# Side-chain replacements in a minibinder against a putative amidohydrolase

The target is a putative amidohydrolase from Actinomycetes, or possibly one domain of it: MREGARRMLAEALKAEVDAYIAQFADQRDETGGRLVVRNGHHAPRTVLTSASAIEVRAPRVDDKRIDATTGERRRFFSAILPP

The starting design is a 94-residue minibinder: SPEERFLYVGYAVVAAAAGKKASPEELRKFARNFKNLSPSEREKIGEVLRDPETLAVAIDIKNRMLARYAARGVSAKERRRFRRRANEFIALGQ

A model of the two together, with the target as the first chain:
């Protein structure tokens, strides 16, 4: 029961990150390197579900793009997990 | 769009519940073509979603995403479209 829910949530988080990366796959620096890439995983986090507490490690995104309006680096934000 | 992100994620949940992995391309295709799914495709997804654990995870993700979008200031119109589409996906298991 708990193992199945953990796997499903992990795949949801992975899918979310993969979609973000794919959306910007053609954005590259001057050398041709991609600006938005996967960079390992975050530290484990406990997520409370209706059934149980589940530990997950969300994929980390390295987004090198600079927002022209604010001057700050852009960041990936999960819609599933809080910051 | 918010509703397409849910469909993307929801299909990944269904695949995982069925012991499969869906490629990013398969997830994108599903999200883009959700409105045009055949009855056979709907039944296959519904069969997986009828599992109580799988359904609970899908609903939990819907509620989490809706709360996050509200907190980030996503418009009421976009949030209604999100809720409608997410509920249509979840209803495949009913």
């Amino acid at each position: 029961m708990r193992e199945g829910a953990r796997r499903m949530l992990a795949e949801a988080l992975k899918a979310e990150v993969d979609a973000y990366i794919a959306q910007f796959a053609d954005q590259r620096d001057e050398t041709g390197g991609r600006l938005v890439v996967r960079n390992g995983h975050h530290a484990p986090r406990t997520v409370l579900t209706s059934a149980s507490a589940i530990e997950v490690r969300a994929p980390r995104v390295d987004d090198k793009r600079i927002d022209a309006t604010t001057g700050e680096r852009r960041r990936f934000f999960s819609a599933i997990l809080p910051p | 769009s918010p509703e397409e992100r849910f469909l993307y994620v929801g299909y990944a949940v269904v695949a995982a519940a069925a012991g499969k992995k869906a490629s990013p391309e398969e997830l994108r295709k599903f999200a883009r073509n959700f409105k045009n799914l055949s009855p056979s495709e709907r039944e296959k997804i519904g069969e997986v979603l009828r599992d109580p654990e799988t359904l609970a995870v899908a609903i939990d993700i819907k509620n989490r995403m809706l709360a996050r979008y509200a907190a980030r200031g996503v418009s009421a119109k976009e949030r209604r479209r999100f809720r409608r589409r997410a509920n249509e996906f979840i209803a495949l298991g009913q």

The target site combines a helical surface (Ala5, Met8, Leu9, Glu11, Ala15), a strand (Val47, Leu48) and loops (Thr49, Ser50 and Phe77 to Pro82). The binder approaches it mainly through helices 1 and 4. All structures and binding effects here are computed estimates, untested by experiment.

Each variant is built from, and compared with, the best design so far, called the reference. Target residues are identified as such; all others belong to the binder.

## 1. p.Arg5Asp/p.Ile61Arg/p.Arg68Glu

Arg5 forms a salt bridge with target Glu16, Ile61 touches target Leu9 and Ile80, and Arg68 hydrogen-bonds to the target's Ser78 backbone. Modelled in complex, this variant seems a far weaker binder, with no reliable pose. Two charge reversals and a charge introduced among hydrophobic residues are all plausible causes.

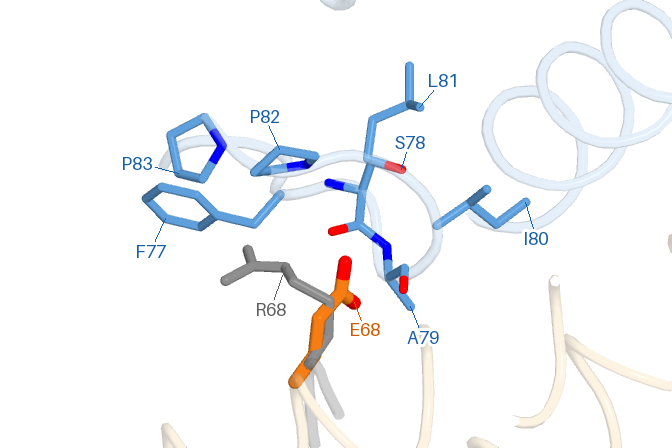
The p.Arg68Glu replacement is overlaid on the reference pose (old side chain gray, new orange), with target Phe77 to Pro83 in blue. Dashes in these pictures mark polar contacts in a single prediction; the description keeps to bonds found in a majority of the models.

## 2. p.Val9Phe/p.Pro24Phe/p.Gly46Val

Val9 meets target Ala12, Glu16 and Ile80, Pro24 meets target Asp18, and Gly46 makes no lasting contact. Carrying these replacements, the binder is predicted to be impaired. The pose shifts, Phe24 reaches target Ala19, and the Arg5 salt bridge disappears. Phe9 keeps none of valine's contacts, suggesting that its ring is too large.

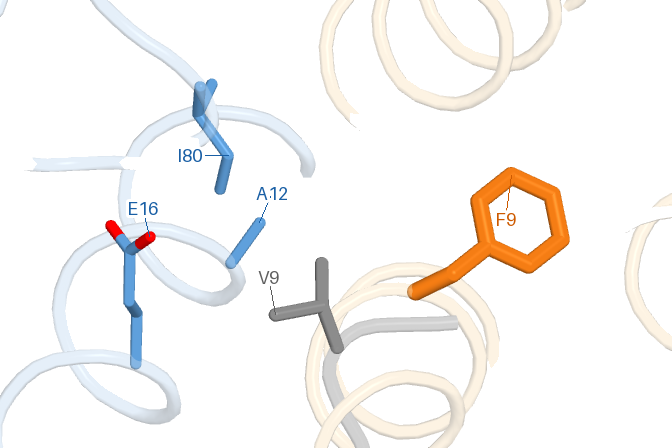
The p.Val9Phe replacement appears beside target Ala12, Glu16 and Ile80.

## 3. p.Ala17Ile/p.Thr54Leu

Ala17 in helix 1 and Thr54 in helix 4 both touch target Met8. According to the prediction, this variant binds far worse than the reference. No dependable pose emerges, perhaps because enlarging both residues crowds the methionine.

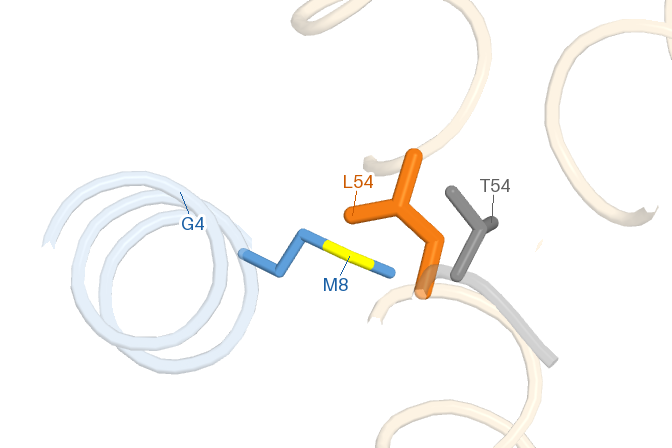
The p.Thr54Leu replacement is shown with target Gly4 and Met8.

## 4. p.Val13Tyr/p.Met65Val/p.Arg72Leu

Val13 rests against target Met8, Met65 against target Ala79 and Ile80, and Arg72 against target Phe77. As a result of these replacements, much predicted affinity is lost, and the pose becomes uncertain. Tyrosine may crowd the target helix while the shorter side chains withdraw from its loop.

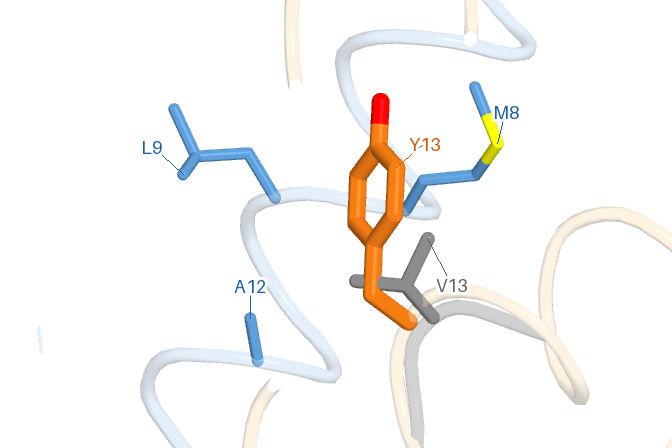
Target Met8, Leu9 and Ala12 are drawn around p.Val13Tyr.

## 5. p.Arg28Val/p.Glu53Phe/p.Arg64Val

Arg28 has no regular target partner, whereas Glu53 and Arg64 hydrogen-bond to the target backbone at Ala5 and Leu48, respectively. With these replacements applied, predicted binding is roughly maintained, and the reference stands. Phe53 retains packing with target Ala5 and Met8, Val64 with target Ile80, and Val28 grazes target Ala22. Nonpolar contact may offset the lost hydrogen bonds.

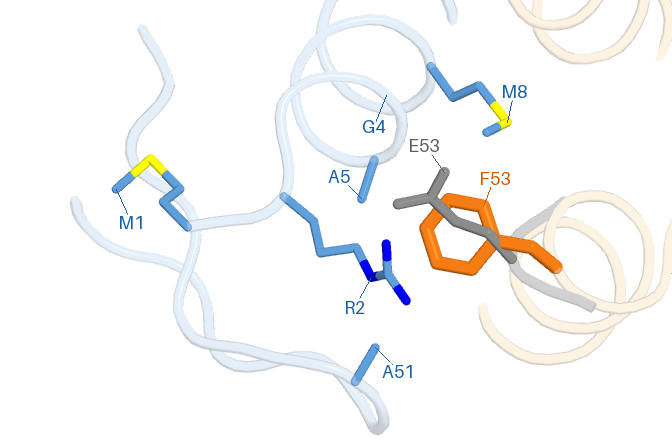
The p.Glu53Phe replacement appears near target Gly4, Ala5 and Met8.

## 6. p.Ala16Tyr/p.Leu27Trp/p.Ile61Tyr

Ala16 contacts target Met8 and Glu11, Leu27 target Ala15, and Ile61 target Leu9 and Ile80. In the modelled complex, this variant appears a much weaker binder and lacks a convincing pose. Three aromatic side chains probably exceed the available space.

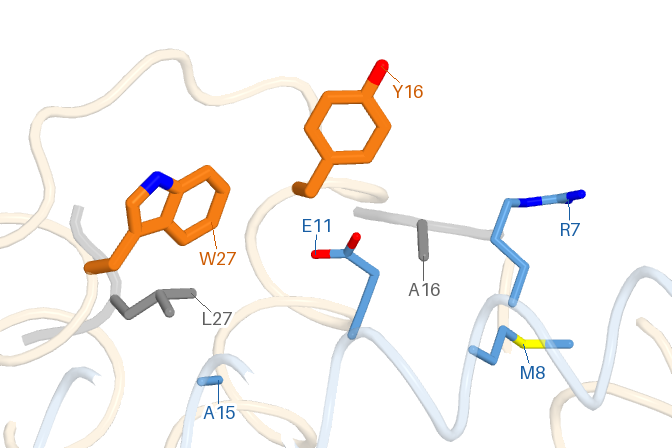
The p.Ala16Tyr/p.Leu27Trp pair is overlaid on the reference pose beside target Met8, Glu11 and Ala15.

## 7. p.Glu53Met/p.Ile61Tyr/p.Arg68Val

Along helix 4, Glu53 and Arg68 bond to the target backbone, and Ile61 meets target Leu9 and Ile80. Carrying these replacements, the binder is severely impaired in the prediction, with no trustworthy placement. Ile61 has now changed in three large losses, hinting at a tight fit, although it never changes alone.

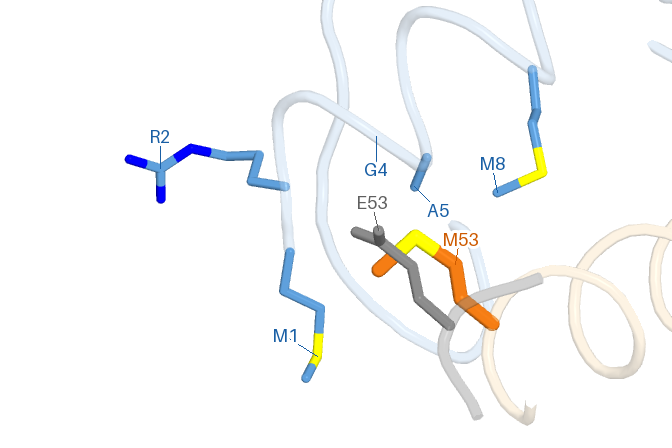
Target Met1, Ala5 and Met8 are drawn around p.Glu53Met.

## 8. p.Thr54Leu/p.Arg68Ile/p.Arg72Val

Thr54 touches target Met8, while both arginines lie along the target's Phe77 to Pro83 loop. The prediction has this variant binding worse than the reference. Leu54 still meets target Met8, but Ile68 loses the backbone hydrogen bond and Val72 scarcely reaches target Phe77. Short, branched side chains may cover this loop poorly.

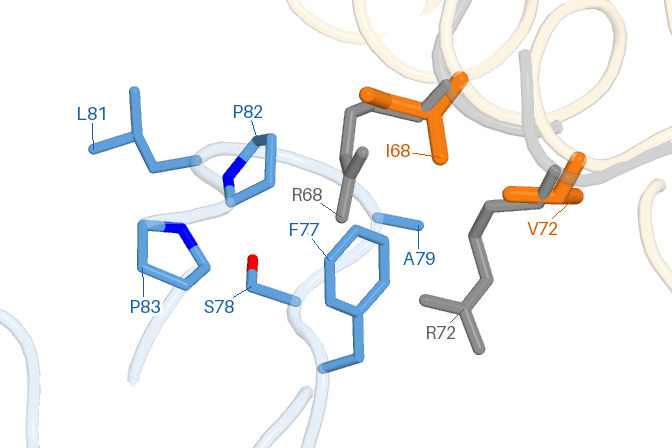
The p.Arg68Ile/p.Arg72Val pair appears with target Phe77, Ala79 and Pro82.

## 9. p.Val9Lys/p.Ala17Tyr/p.Arg64Ile

Val9 and Arg64 both contact target Ile80, and Ala17 touches target Met8. These replacements cost a large amount of computed affinity and leave the pose unresolved. A partly buried lysine or a crowded tyrosine could be responsible.

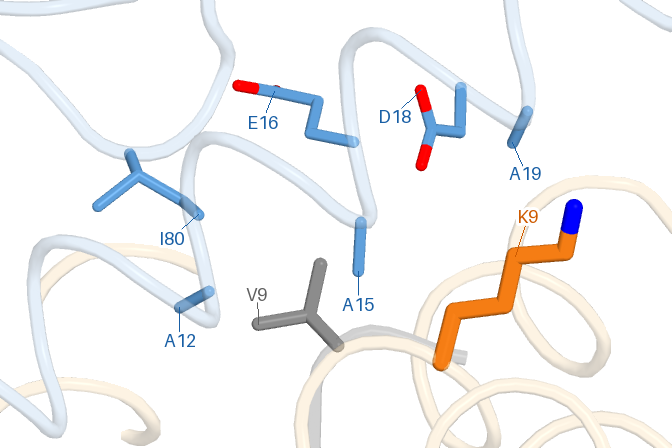
The p.Val9Lys replacement is shown with target Ala12, Glu16 and Ile80.

## 10. p.Val9Ile/p.Arg68Met

Val9 meets target Ala12, Glu16 and Ile80, while Arg68 bonds to target Ser78. With both replaced, binding is expected to stay about level, and the reference stands. Ile9 keeps valine's partners, and Met68 lies against target Ala79 and Pro82 without the hydrogen bond. A long, flexible chain may matter more than charge at position 68.

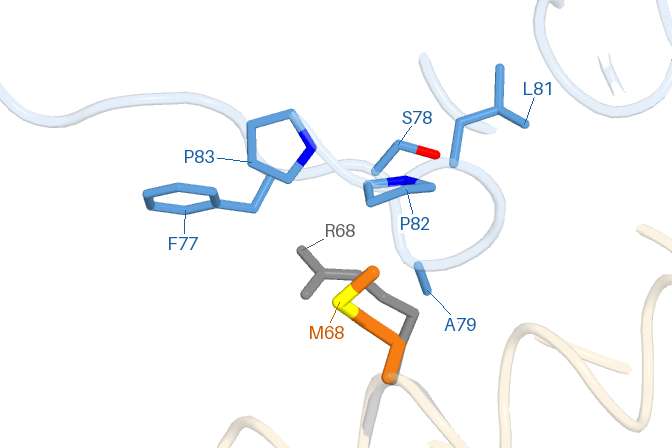
Target Ser78, Ala79 and Pro82 are drawn around p.Arg68Met.

## 11. p.Ala16Gln/p.Asp60Tyr

Ala16 contacts target Met8 and Glu11, while Asp60 only brushes target Thr49. Modelled with the target, this variant seems a stronger binder and becomes the reference. Gln16 additionally reaches target Arg7. Tyr60 covers target Leu9, Val47, Leu48 and Thr49 and hydrogen-bonds to the target's Ile80 backbone. The added packing probably outweighs the loss of the Arg5 salt bridge.

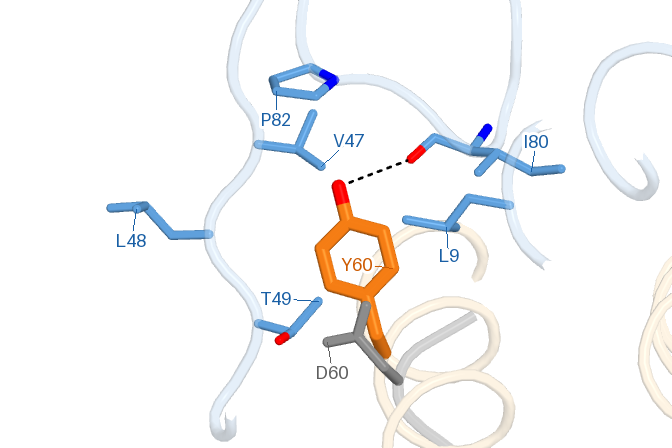
The p.Asp60Tyr replacement appears with target Leu9, Val47, Thr49 and Ile80.

## 12. p.Gln16Tyr/p.Thr54Glu/p.Arg64Tyr

Gln16 and Thr54 both touch target Met8, and Arg64 meets target Ile80 and Pro82. Carrying these replacements, the binder is predicted to be greatly impaired, with no credible pose. Glutamate may suit the nonpolar methionine poorly, and Tyr64 may compete for space with Tyr60.

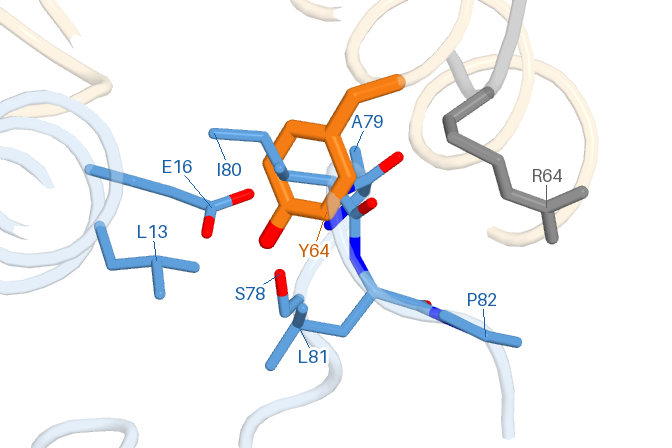
The p.Arg64Tyr replacement is overlaid on the reference pose near target Ile80, Leu81 and Pro82.

## 13. p.Tyr8Arg/p.Val9Ala/p.Thr54Ile

Tyr8 touches target Ala15 and Ala19, Val9 target Glu16 and Ile80, and Thr54 target Met8. According to the prediction, this variant binds better, so it becomes the reference. Arg8 merely skims target Ala15, Ala9 meets target Met8, Glu11 and Ala12, and Ile54 covers target Gly4 and Ala5. Alanine may let helix 1 settle differently while isoleucine adds nonpolar surface, but neither effect is isolated.

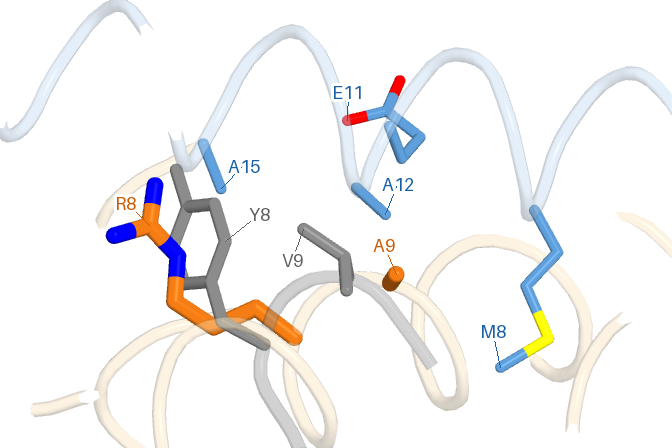
The p.Tyr8Arg/p.Val9Ala pair appears with target Met8, Glu11, Ala12 and Ala15, the old binder overlaid on the new pose.

## 14. p.Arg5Glu/p.Tyr60Asp/p.Arg64Trp

Arg5 now touches target Ala15 and Ala19, Tyr60 covers target Val47 and Thr49, and Arg64 bonds to the target's Ile80 and Leu81 backbone. As a result of these replacements, predicted affinity is gained, and all three are carried forward. In a shifted pose, Trp64 spans target Leu9, Val47, Thr49 and Ile80, Asp60 hydrogen-bonds to target Ser50, and Glu5 grazes target Ala79. Tryptophan apparently takes over the hydrophobic patch, freeing position 60 for polar bonding.

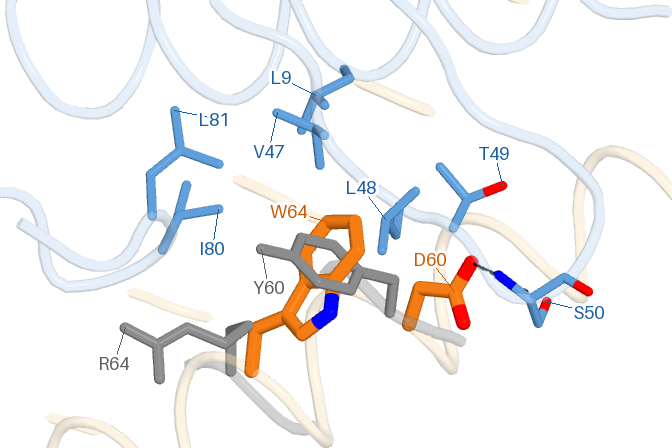
The p.Tyr60Asp/p.Arg64Trp pair is shown with target Leu9, Val47, Ser50 and Ile80.

## 15. p.Arg8Lys/p.Lys21Arg

Arg8 rests on target Ala19, and loop residue Lys21 forms a salt bridge with target Glu11. With these replacements applied, modelled binding is reduced. Lys8 hardly reaches target Ala19. Arg21 keeps the bridge but approaches target Lys14, which may repel it.

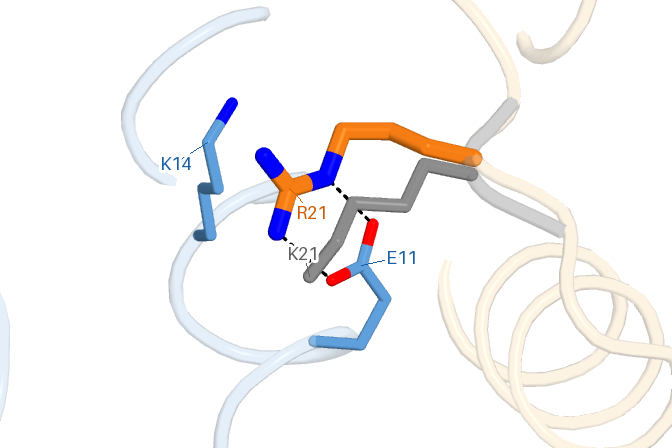
Target Glu11 and Lys14 are drawn beside p.Lys21Arg.

## 16. p.Ala17Gln/p.Tyr69Phe

Ala17 lightly touches target Met8, and Tyr69 contacts target Ala79. Modelled in complex, this variant seems about equal as a binder and is not retained. Gln17 gains contact with target Met8 as Gln16 loses it, perhaps an even trade. Phe69 keeps tyrosine's contact, suggesting that the hydroxyl is dispensable.

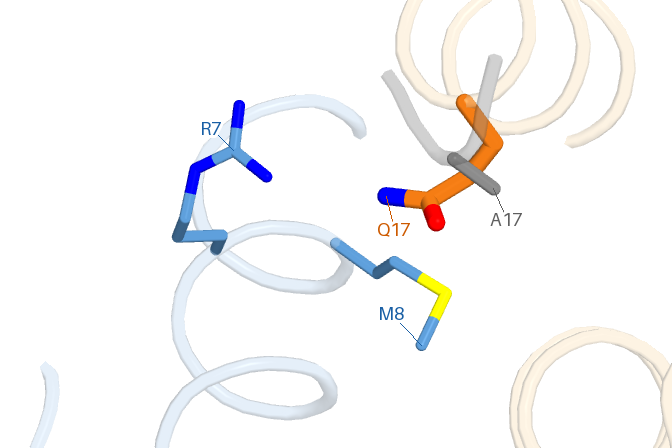
The p.Ala17Gln replacement appears with target Arg7 and Met8.

## 17. p.Met65Tyr/p.Arg72Tyr

Met65 meets target Ala79 and Ile80, and Arg72 hydrogen-bonds to the target's Phe77 and Ser78 backbone. Carrying both tyrosines, the binder is strongly impaired in computed binding. Tyr65 keeps methionine's partners, but Tyr72 only brushes target Phe77, and helix 1 contacts rearrange. The lost hydrogen bonds are a likely cause, though bulk at position 65 may contribute.

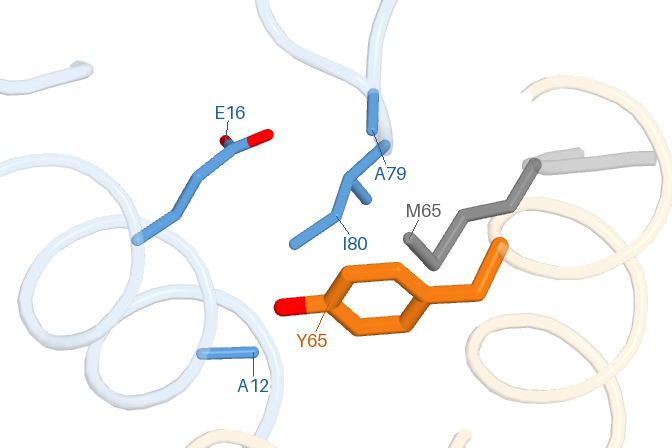
The p.Met65Tyr replacement is shown with target Ala79 and Ile80.

## The resulting design

Variant 14 is the best overall and is predicted to bind far better than the start. It carries p.Arg5Glu/p.Tyr8Arg/p.Val9Ala/p.Ala16Gln/p.Thr54Ile/p.Arg64Trp, with position 60 restored to aspartate.

Its sequence is: SPEEEFLRAGYAVVAQAAGKKASPEELRKFARNFKNLSPSEREKIGEVLRDPEILAVAIDIKNWMLARYAARGVSAKERRRFRRRANEFIALGQ

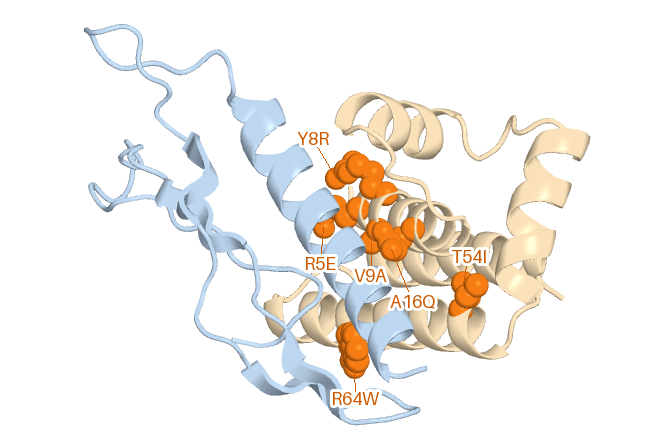
The final complex shows the target in pale blue, the binder in pale orange and side chains differing from the start as orange spheres.

## What this target wants from a binder

Because replacements always come in groups, preferences at single positions are inferences. The predictions favor one aromatic side chain on the target's Leu9, Val47 and Thr49 patch, best supplied by Trp64, with Asp60 bonding to target Ser50. Along the target helix, they favor a small residue at 9, aliphatic Val13, Ile54, Val57 and Ile61, flexible Gln16, and Lys21 opposite target Glu11. Against the target's Phe77 to Pro82 loop, they favor long, flexible side chains at 65 and 68, a ring at 69 and backbone hydrogen bonds from Arg72.

The predictions disfavor aromatic bulk at 9, 13, 16 and 17, charge or a ring at 61, short or acidic side chains at 68, and the loss of Arg72.